Mutating a two-helix minibinder against a SUI1 homolog

The binder covers one face of a β-sheet, along with its flanking loops, on the protein translation factor SUI1 homolog from Saliceae. Nonpolar side chains lie among glutamines on this surface, with both acidic and basic residues around the edges. The binder, 63 residues long, lays two helices across it.

Target sequence: MSEFDNAIPTAFDPFAEANAEDSGAGTKDYVHVRVQQRNGRKSLTTVQGLKKDYSYNKILKDLKKEFCCNGTVVQDPELGQVIQLQGDQRKNVSSFLVQAGIVKKENIKIHGF

Starting binder sequence: PGPSEAEKARLLRILFRLWRMLERLEARIRRAGSASRRQRRRARMLYRMIDMYVDRFEGPDNQ

Backbone model:
């Protein structure tokens, strides 16, 4: 038996009416912190999705000074600006961004590979 | 010799696509509660490809 009916919509949910725009909660912009583990080498950490009005080079400079790590800002037309850091900096970056008020903790997604 | 800035940008684009493919695969496996044999094979291939591209992005040493 295949069920193809849409999951029964709560058609009378007063907050679910068609705000036909996909700017709802499911499309919230996150800052993504990705760590790629490496055997026998330092990990690679990337930070993607910071708002464009921030100075990525200043943020990078502060991160390098605070955590004594190497890094760079990579510019890409598709990805925008990405901060790359050497080492597993996921905790350091997340705490720095939250404490500096740049991103709320709930808006950071951490990925490990 | 390490990669140029242009090469780093290209390698990072490739890595982000591979990471997204892996994230989608892992999410699908999580929803299903287990991984099929085909999904496990695909995950292994993605991990190998990612490792190869990270090596090129970092260059021959750990600087």
């Amino acid at each position: 038996m295949s069920e193809f009916d849409n999951a029964i919509p709560t058609a009378f949910d007063p907050f679910a009416e068609a705000n036909a725009e996909d700017s709802g909660a499911g499309t919230k912009d996150y800052v993504h912190v990705r760590v790629q583990q490496r055997n026998g080498r330092k990990s690679l950490t990337t930070v993607q999705g910071l708002k464009k009005d921030y100075s990525y080079n200043k943020i990078l400079k502060d991160l390098k000074k605070e955590f004594c790590c190497n890094g760079t800002v990579v510019q890409d037309p598709e990805l925008g600006q990405v901060i790359q850091l050497q080492g597993d900096q996921r905790k350091n970056v997340s705490s720095f961004l939250v404490q500096a008020g740049i991103v709320k903790k709930e808006n950071i997604k951490i990925h490990g590979f | 010799p390490g990669p140029s800035e242009a090469e780093k940008a290209r390698l990072l684009r490739i890595l982000f696509r591979l990471w997204r493919m892996l994230e989608r695969l892992e999410a699908r496996i999580r929803r299903a509660g287990s991984a099929s044999r085909r999904q496990r094979r695909r995950a292994r291939m993605l991990y190998r490809m990612i490792d190869m591209y990270v090596d090129r992005f970092e260059g021959p040493d750990n600087q």

All structures and binding changes here come from a computer model assessing predicted interfaces, and none is measured. Each mutant is made from, and compared with, the best design so far.

1. Following L12→D, the complex shows impaired binding in the prediction. Binder L12, on the first helix, rests against target V74 and V82. The model cannot place the mutant reliably, but the likely problem is that a carboxylate is costly to bury against valines and replaces little of leucine's nonpolar surface. Leucine stays.

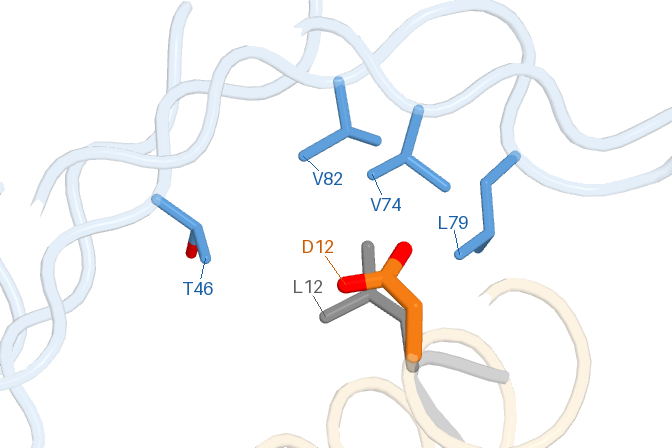
L12→D near target T46, V74, L79 and V82, with the old side chain gray, the new one orange and target residues blue. Throughout, dashed lines are the polar contacts of just the one model drawn; the text counts only contacts that most of the models share.

2. The predicted effect of E23→L, D55→K and N62→L together is detrimental. Binder E23 pairs with target R34 and hydrogen-bonds to H111, binder D55 pairs with target R38, and N62, in the tail, only grazes target Q86. The mutant's position is uncertain. Removing both acids and putting a lysine beside an arginine plausibly hurts, though the contributions cannot be separated. None is kept.

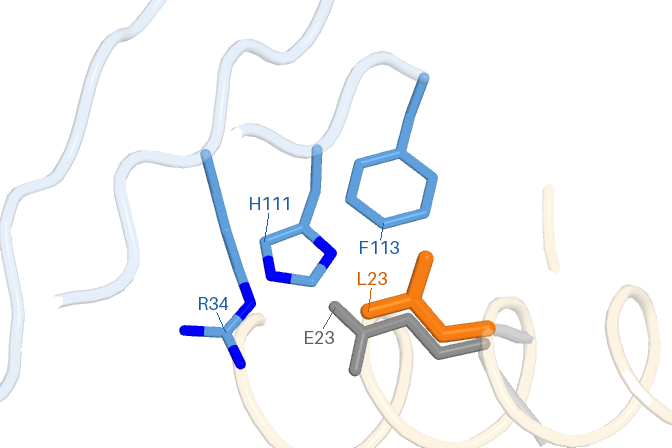
E23→L with target R34, H111 and F113.

3. The binder bearing F16→Q, E58→Q and Q63→H is expected to stick worse than the best design so far. F16, on the first helix, lies across target T46, Q48, L79 and V82, whereas E58 makes only glancing contact and Q63 nothing lasting. No dependable complex emerges. Losing the aromatic ring is the natural suspect, but it is not tested alone, and all three mutations are dropped.

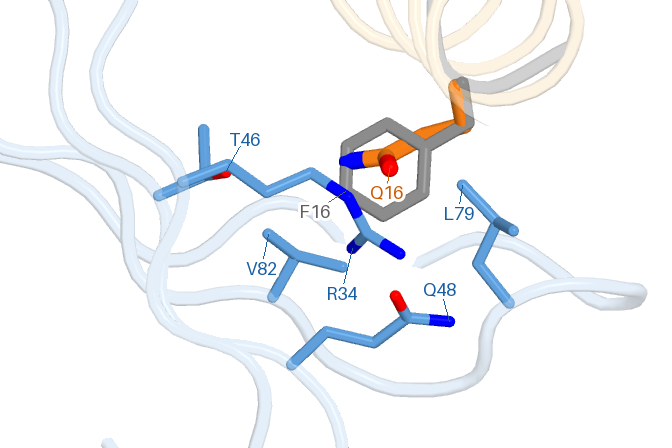
F16→Q with target R34, T46, Q48, L79 and V82.

4. E58→M makes predicted binding stronger. The glutamate, late in the second helix, only brushes target R38, L44, Q84 and Q86. Methionine settles against R38, L44 and Q86, and the binder adjusts so that its N62 backbone hydrogen-bonds to Q86. A flexible, nonpolar chain probably suits the leucine and the aliphatic stems of its neighbors better than a charged one. This becomes the best design so far.

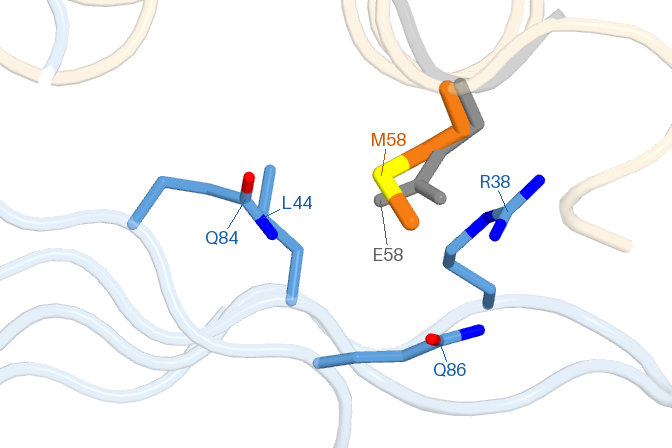
E58→M with target R38, L44, Q84 and Q86.

5. Following R20→H, the modelled complex shows essentially unchanged binding. Binder R20, on the first helix, has no persistent partner at this stage, and histidine merely grazes target R34. Binder A9 also comes against target D76. Removing a positive charge near R34 might seem helpful, but any repulsion is apparently minor. R20 remains.

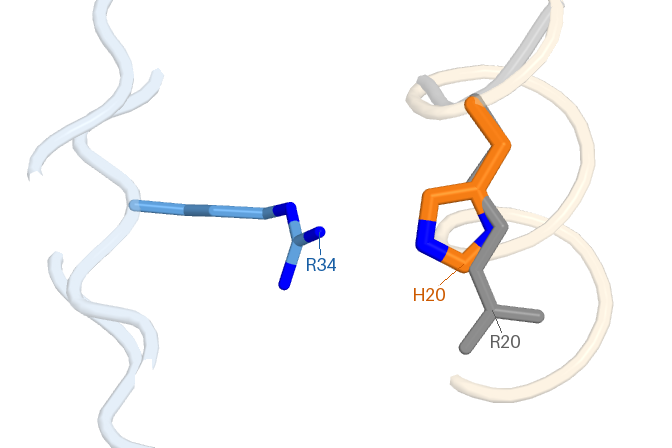
R20→H with target R34.

6. The computed effect of I50→Y is strongly detrimental. Binder I50, on the second helix, sits against target Q36, and with tyrosine the model finds no convincing arrangement. The long, rigid ring may simply not fit where a compact aliphatic side chain does. Isoleucine is retained.

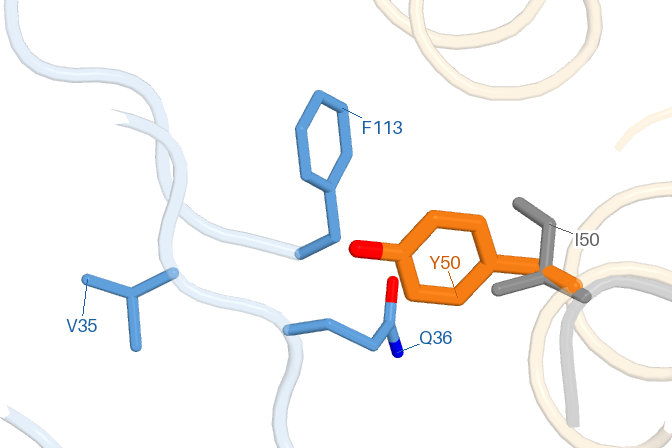
I50→Y with target V35, Q36 and F113.

7. The binder bearing L15→I is predicted to stick better than the best design so far. Neither side chain at this first-helix position keeps contact with the target, so the contacts do not explain the gain. An effect on the binder's own packing is possible, but that is conjecture. I15 is carried forward with M58.

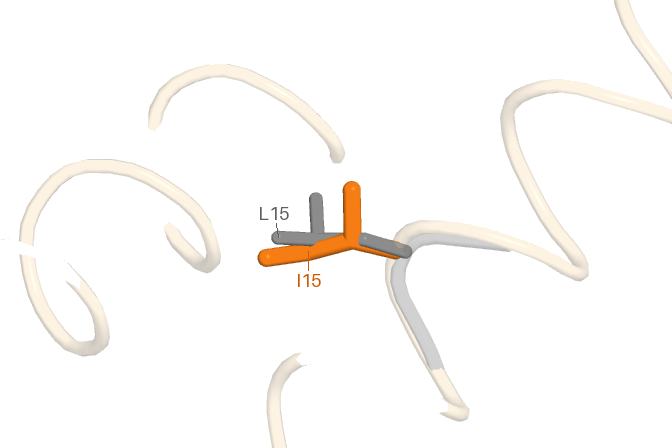
L15→I, with no target residue close enough to be drawn.

8. G2→P makes predicted binding no different to speak of. Neither residue, in the binder's N-terminal loop, engages the target. The binder does move, and at its other end D61 forms a salt bridge with target R41, but without net benefit. Glycine stays.

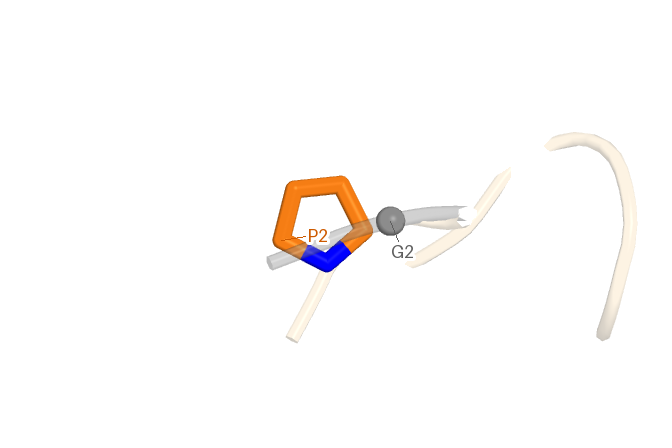
G2→P, with no target residue near enough to show.

9. Following F16→S, R17→K and Y53→R, the complex shows severely impaired binding in the model. Binder F16 covers the patch around target L79 and V82, R17 pairs with target E78, and Y53 has no regular target partner. The mutant cannot be positioned with confidence. Serine gives up the ring, while lysine at least keeps the charge, and arginine at 53 could disturb the binder itself. The cause remains unresolved, and the set is discarded.

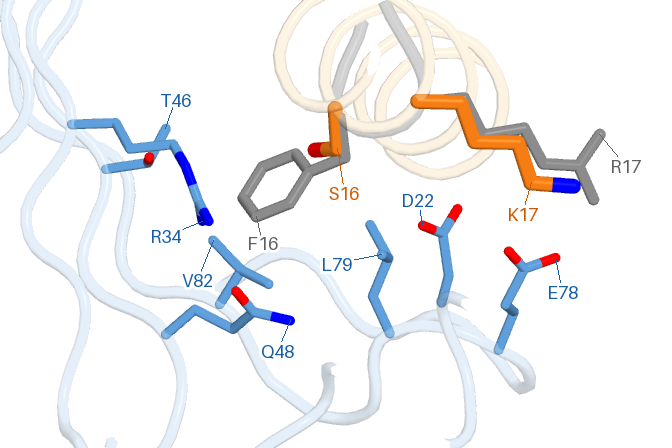
F16→S and R17→K with target residues including T46, Q48, E78, L79 and V82.

10. The predicted effect of I14→W is neutral. Binder I14 makes no sustained target contact, while tryptophan reaches F15 in a helix near the target's N-terminus. As the complex rearranges, binder M21 meets target P14 and binder R28 pairs with target E21. These peripheral additions apparently count for little, and the mutation is not kept.

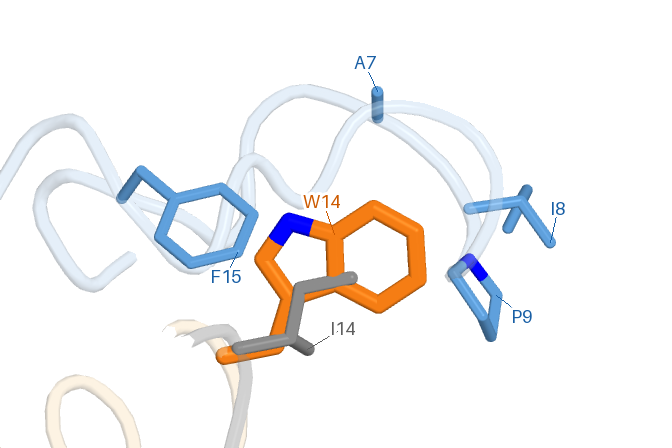
I14→W with target A7, I8, P9 and F15.

11. The binder bearing V54→I is expected to hold the target better than the best design so far. Both side chains, on the second helix, touch target Q36, R38 and L44, so the extra carbon probably fills the same site more snugly. The binder also resettles: its F16 reaches target R34 and its D51 pairs with target R38, while its M58 loses touch with R38. I54 joins M58 and I15.

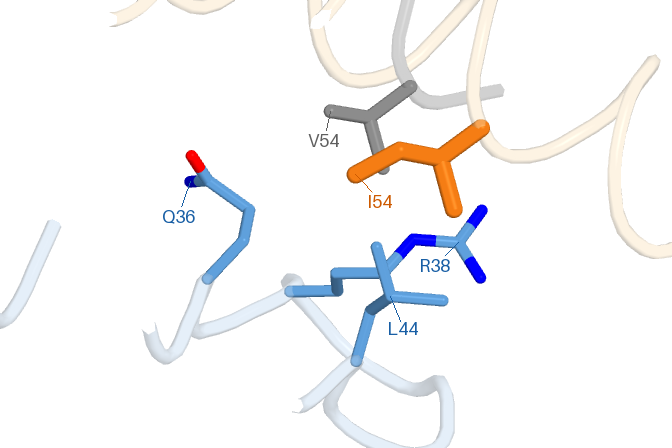
V54→I with target Q36, R38 and L44.

12. M21→Y leaves computed binding about the same. The methionine, on the binder's first helix, has no stable target contact in the best design so far. With some movement of the binder, tyrosine lies against target F12 and P14. Aromatic and proline rings often associate well, but this N-terminal stretch again offers no clear return. M21 is retained.

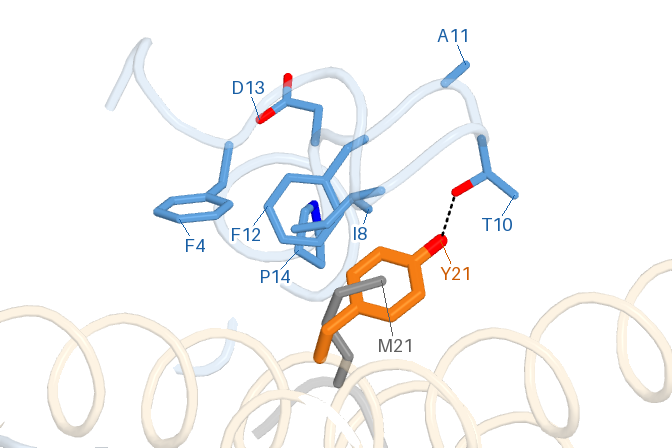
M21→Y with target residues including I8, F12, D13 and P14.

13. Following N62→D, the complex shows little change in predicted binding. The asparagine in the binder's tail skims target Q86, and aspartate sits more firmly against it in a shifted complex. The new charge forms no salt bridge here, which may be why it adds nothing. This mutant is set aside.

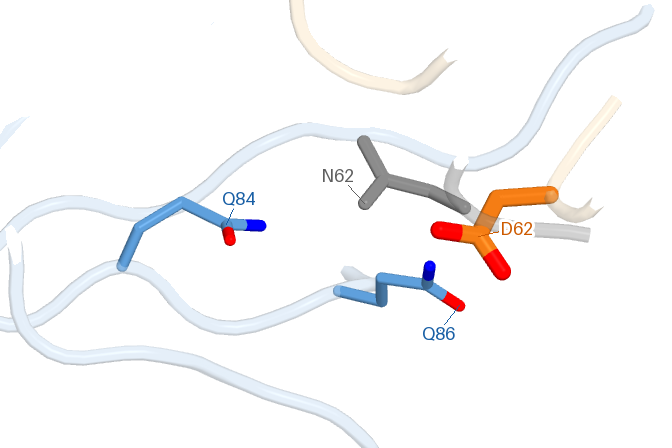
N62→D with target Q84 and Q86.

14. The modelled effect of Y47→L is neutral. Binder Y47, on the second helix, leans on target F113, whereas leucine only brushes F113 and Q36. The binder moves, and its F16 loses contact with target R34. Neither that contact nor the ring at 47 seems essential, but with nothing gained, tyrosine stays.

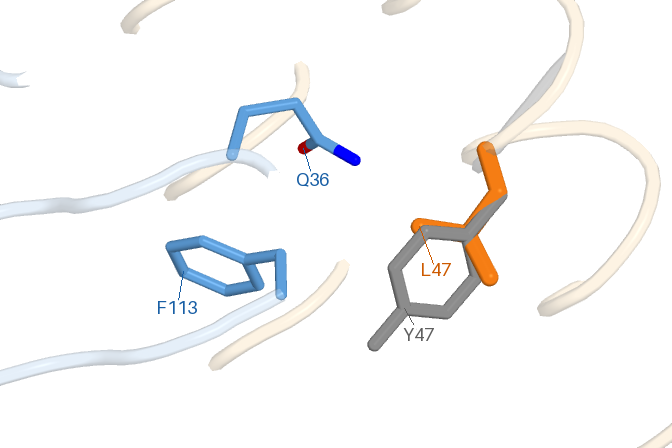
Y47→L with target Q36 and F113.

15. The binder bearing A9→E, L22→F and Y53→R is predicted to stick far worse than the best design so far. Binder A9 lies against target D76, L22 against target F113, and Y53 lacks a consistent target contact. The mutant has no trustworthy placement. Glutamate could repel D76, and phenylalanine could crowd F113. Y53→R also occurs in mutant 9, so it may contribute to both losses. None is adopted.

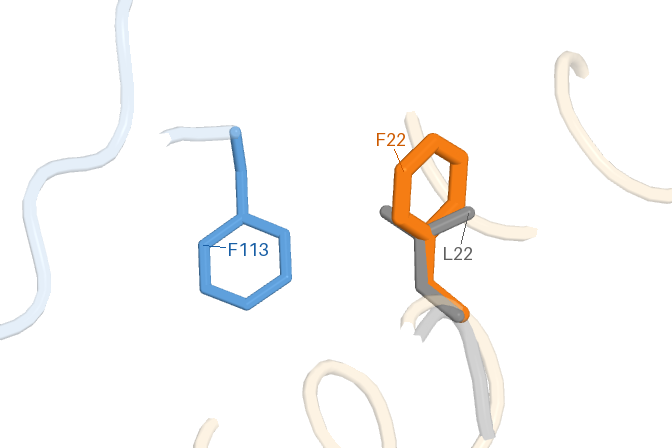
L22→F with target F113.

16. R24→Y, D55→V and N62→D together make predicted binding stronger. Binder R24 only grazes target A18 and N19, while tyrosine rests against target E17 and hydrogen-bonds to it. Valine at 55 gives up the aspartate's salt bridges with target R38 and R41, but D62, whose predecessor skims Q86, now pairs with both arginines. In the shifted complex, binder M58 contacts target Q86 and the D61 backbone hydrogen-bonds to it. Since N62→D alone is neutral, removing D55 may free the arginines for the tail, though Y24 could equally account for the gain. All three are carried forward.

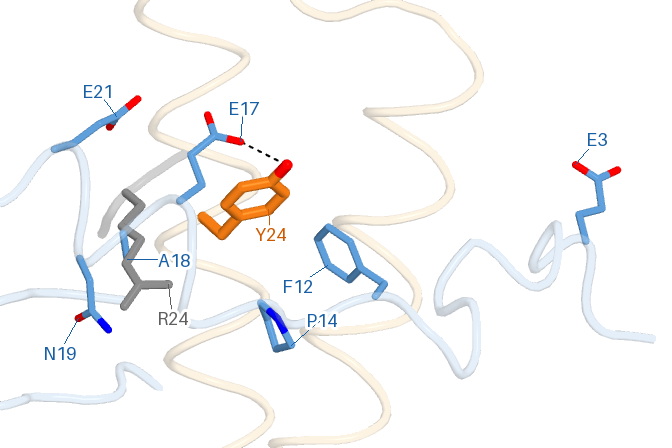
R24→Y with target residues including E17, A18, N19 and E21.

17. Following I54→T, the complex shows greatly impaired binding in the prediction. Binder I54 nestles against target Q36, R38 and L44, and the threonine mutant cannot be placed reliably. Threonine is about the size of the valine tolerated earlier, so its hydroxyl, more than its smaller size, is the likely problem at this nonpolar contact. Isoleucine stays.

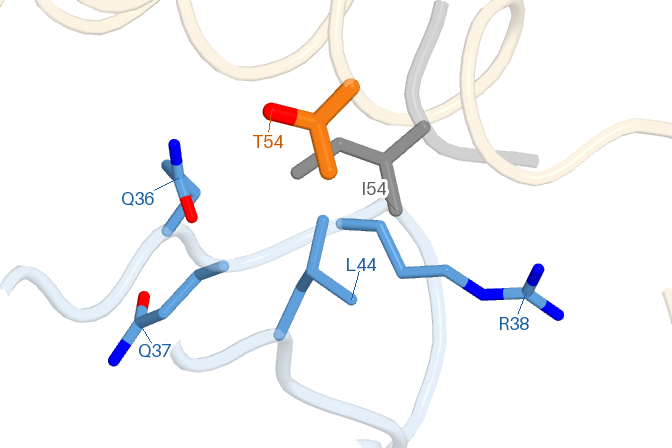
I54→T with target Q36, Q37, R38 and L44.

The best design overall is mutant 16, which carries L15→I, R24→Y, V54→I, D55→V, E58→M and N62→D. Its modelled interface is confident, and it is predicted to bind far better than the starting design.

Final binder sequence: PGPSEAEKARLLRIIFRLWRMLEYLEARIRRAGSASRRQRRRARMLYRMIDMYIVRFMGPDDQ

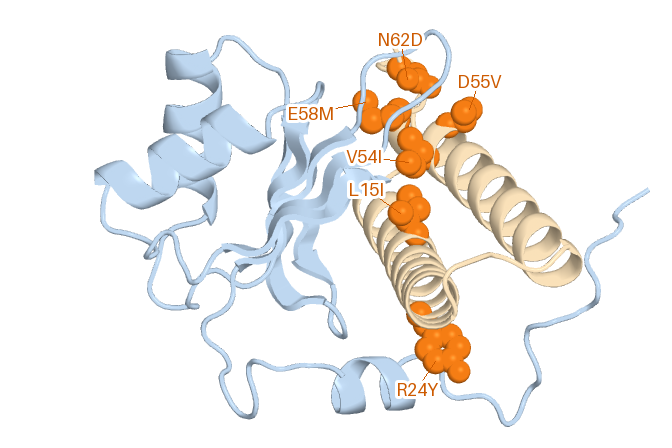
The final complex, with the target pale blue, the binder pale orange and side chains that differ from the start as orange spheres.

Against this target, the predictions favor closely fitted nonpolar side chains over the sheet. On the binder's first helix, that means leucine at 12 for target V74, L79 and V82, and probably an aromatic at 16 beside it. On the second, it means a compact aliphatic residue at 50 against target Q36, and isoleucine at 54 and methionine at 58 around target L44. Binder W19, which spans target R34, Q36, L44, T46 and F113, and binder F57, against target L44, V74 and Q84, look central but are never mutated. Isoleucine at 15 is also favored, for reasons the contacts do not reveal.

Around the edge, the favored design matches charges. Binder R13 and R17 face target D76 and E78, E23 faces target R34, and D62 faces target R38 and R41, while binder R31 and Y24 engage target E17. The individual worth of these pairings is not established, and Y24, V55 and D62 are supported only as a set.

The predictions argue most clearly against aspartate at binder position 12, a bulky ring at 50 and a polar side chain at 54. More tentatively, they warn against polar replacements for F16, arginine at 53, and like charges facing target D76 or R38. Adding aromatics at 14 or 21 to reach the target's N-terminal stretch makes new contacts but brings no clear predicted gain.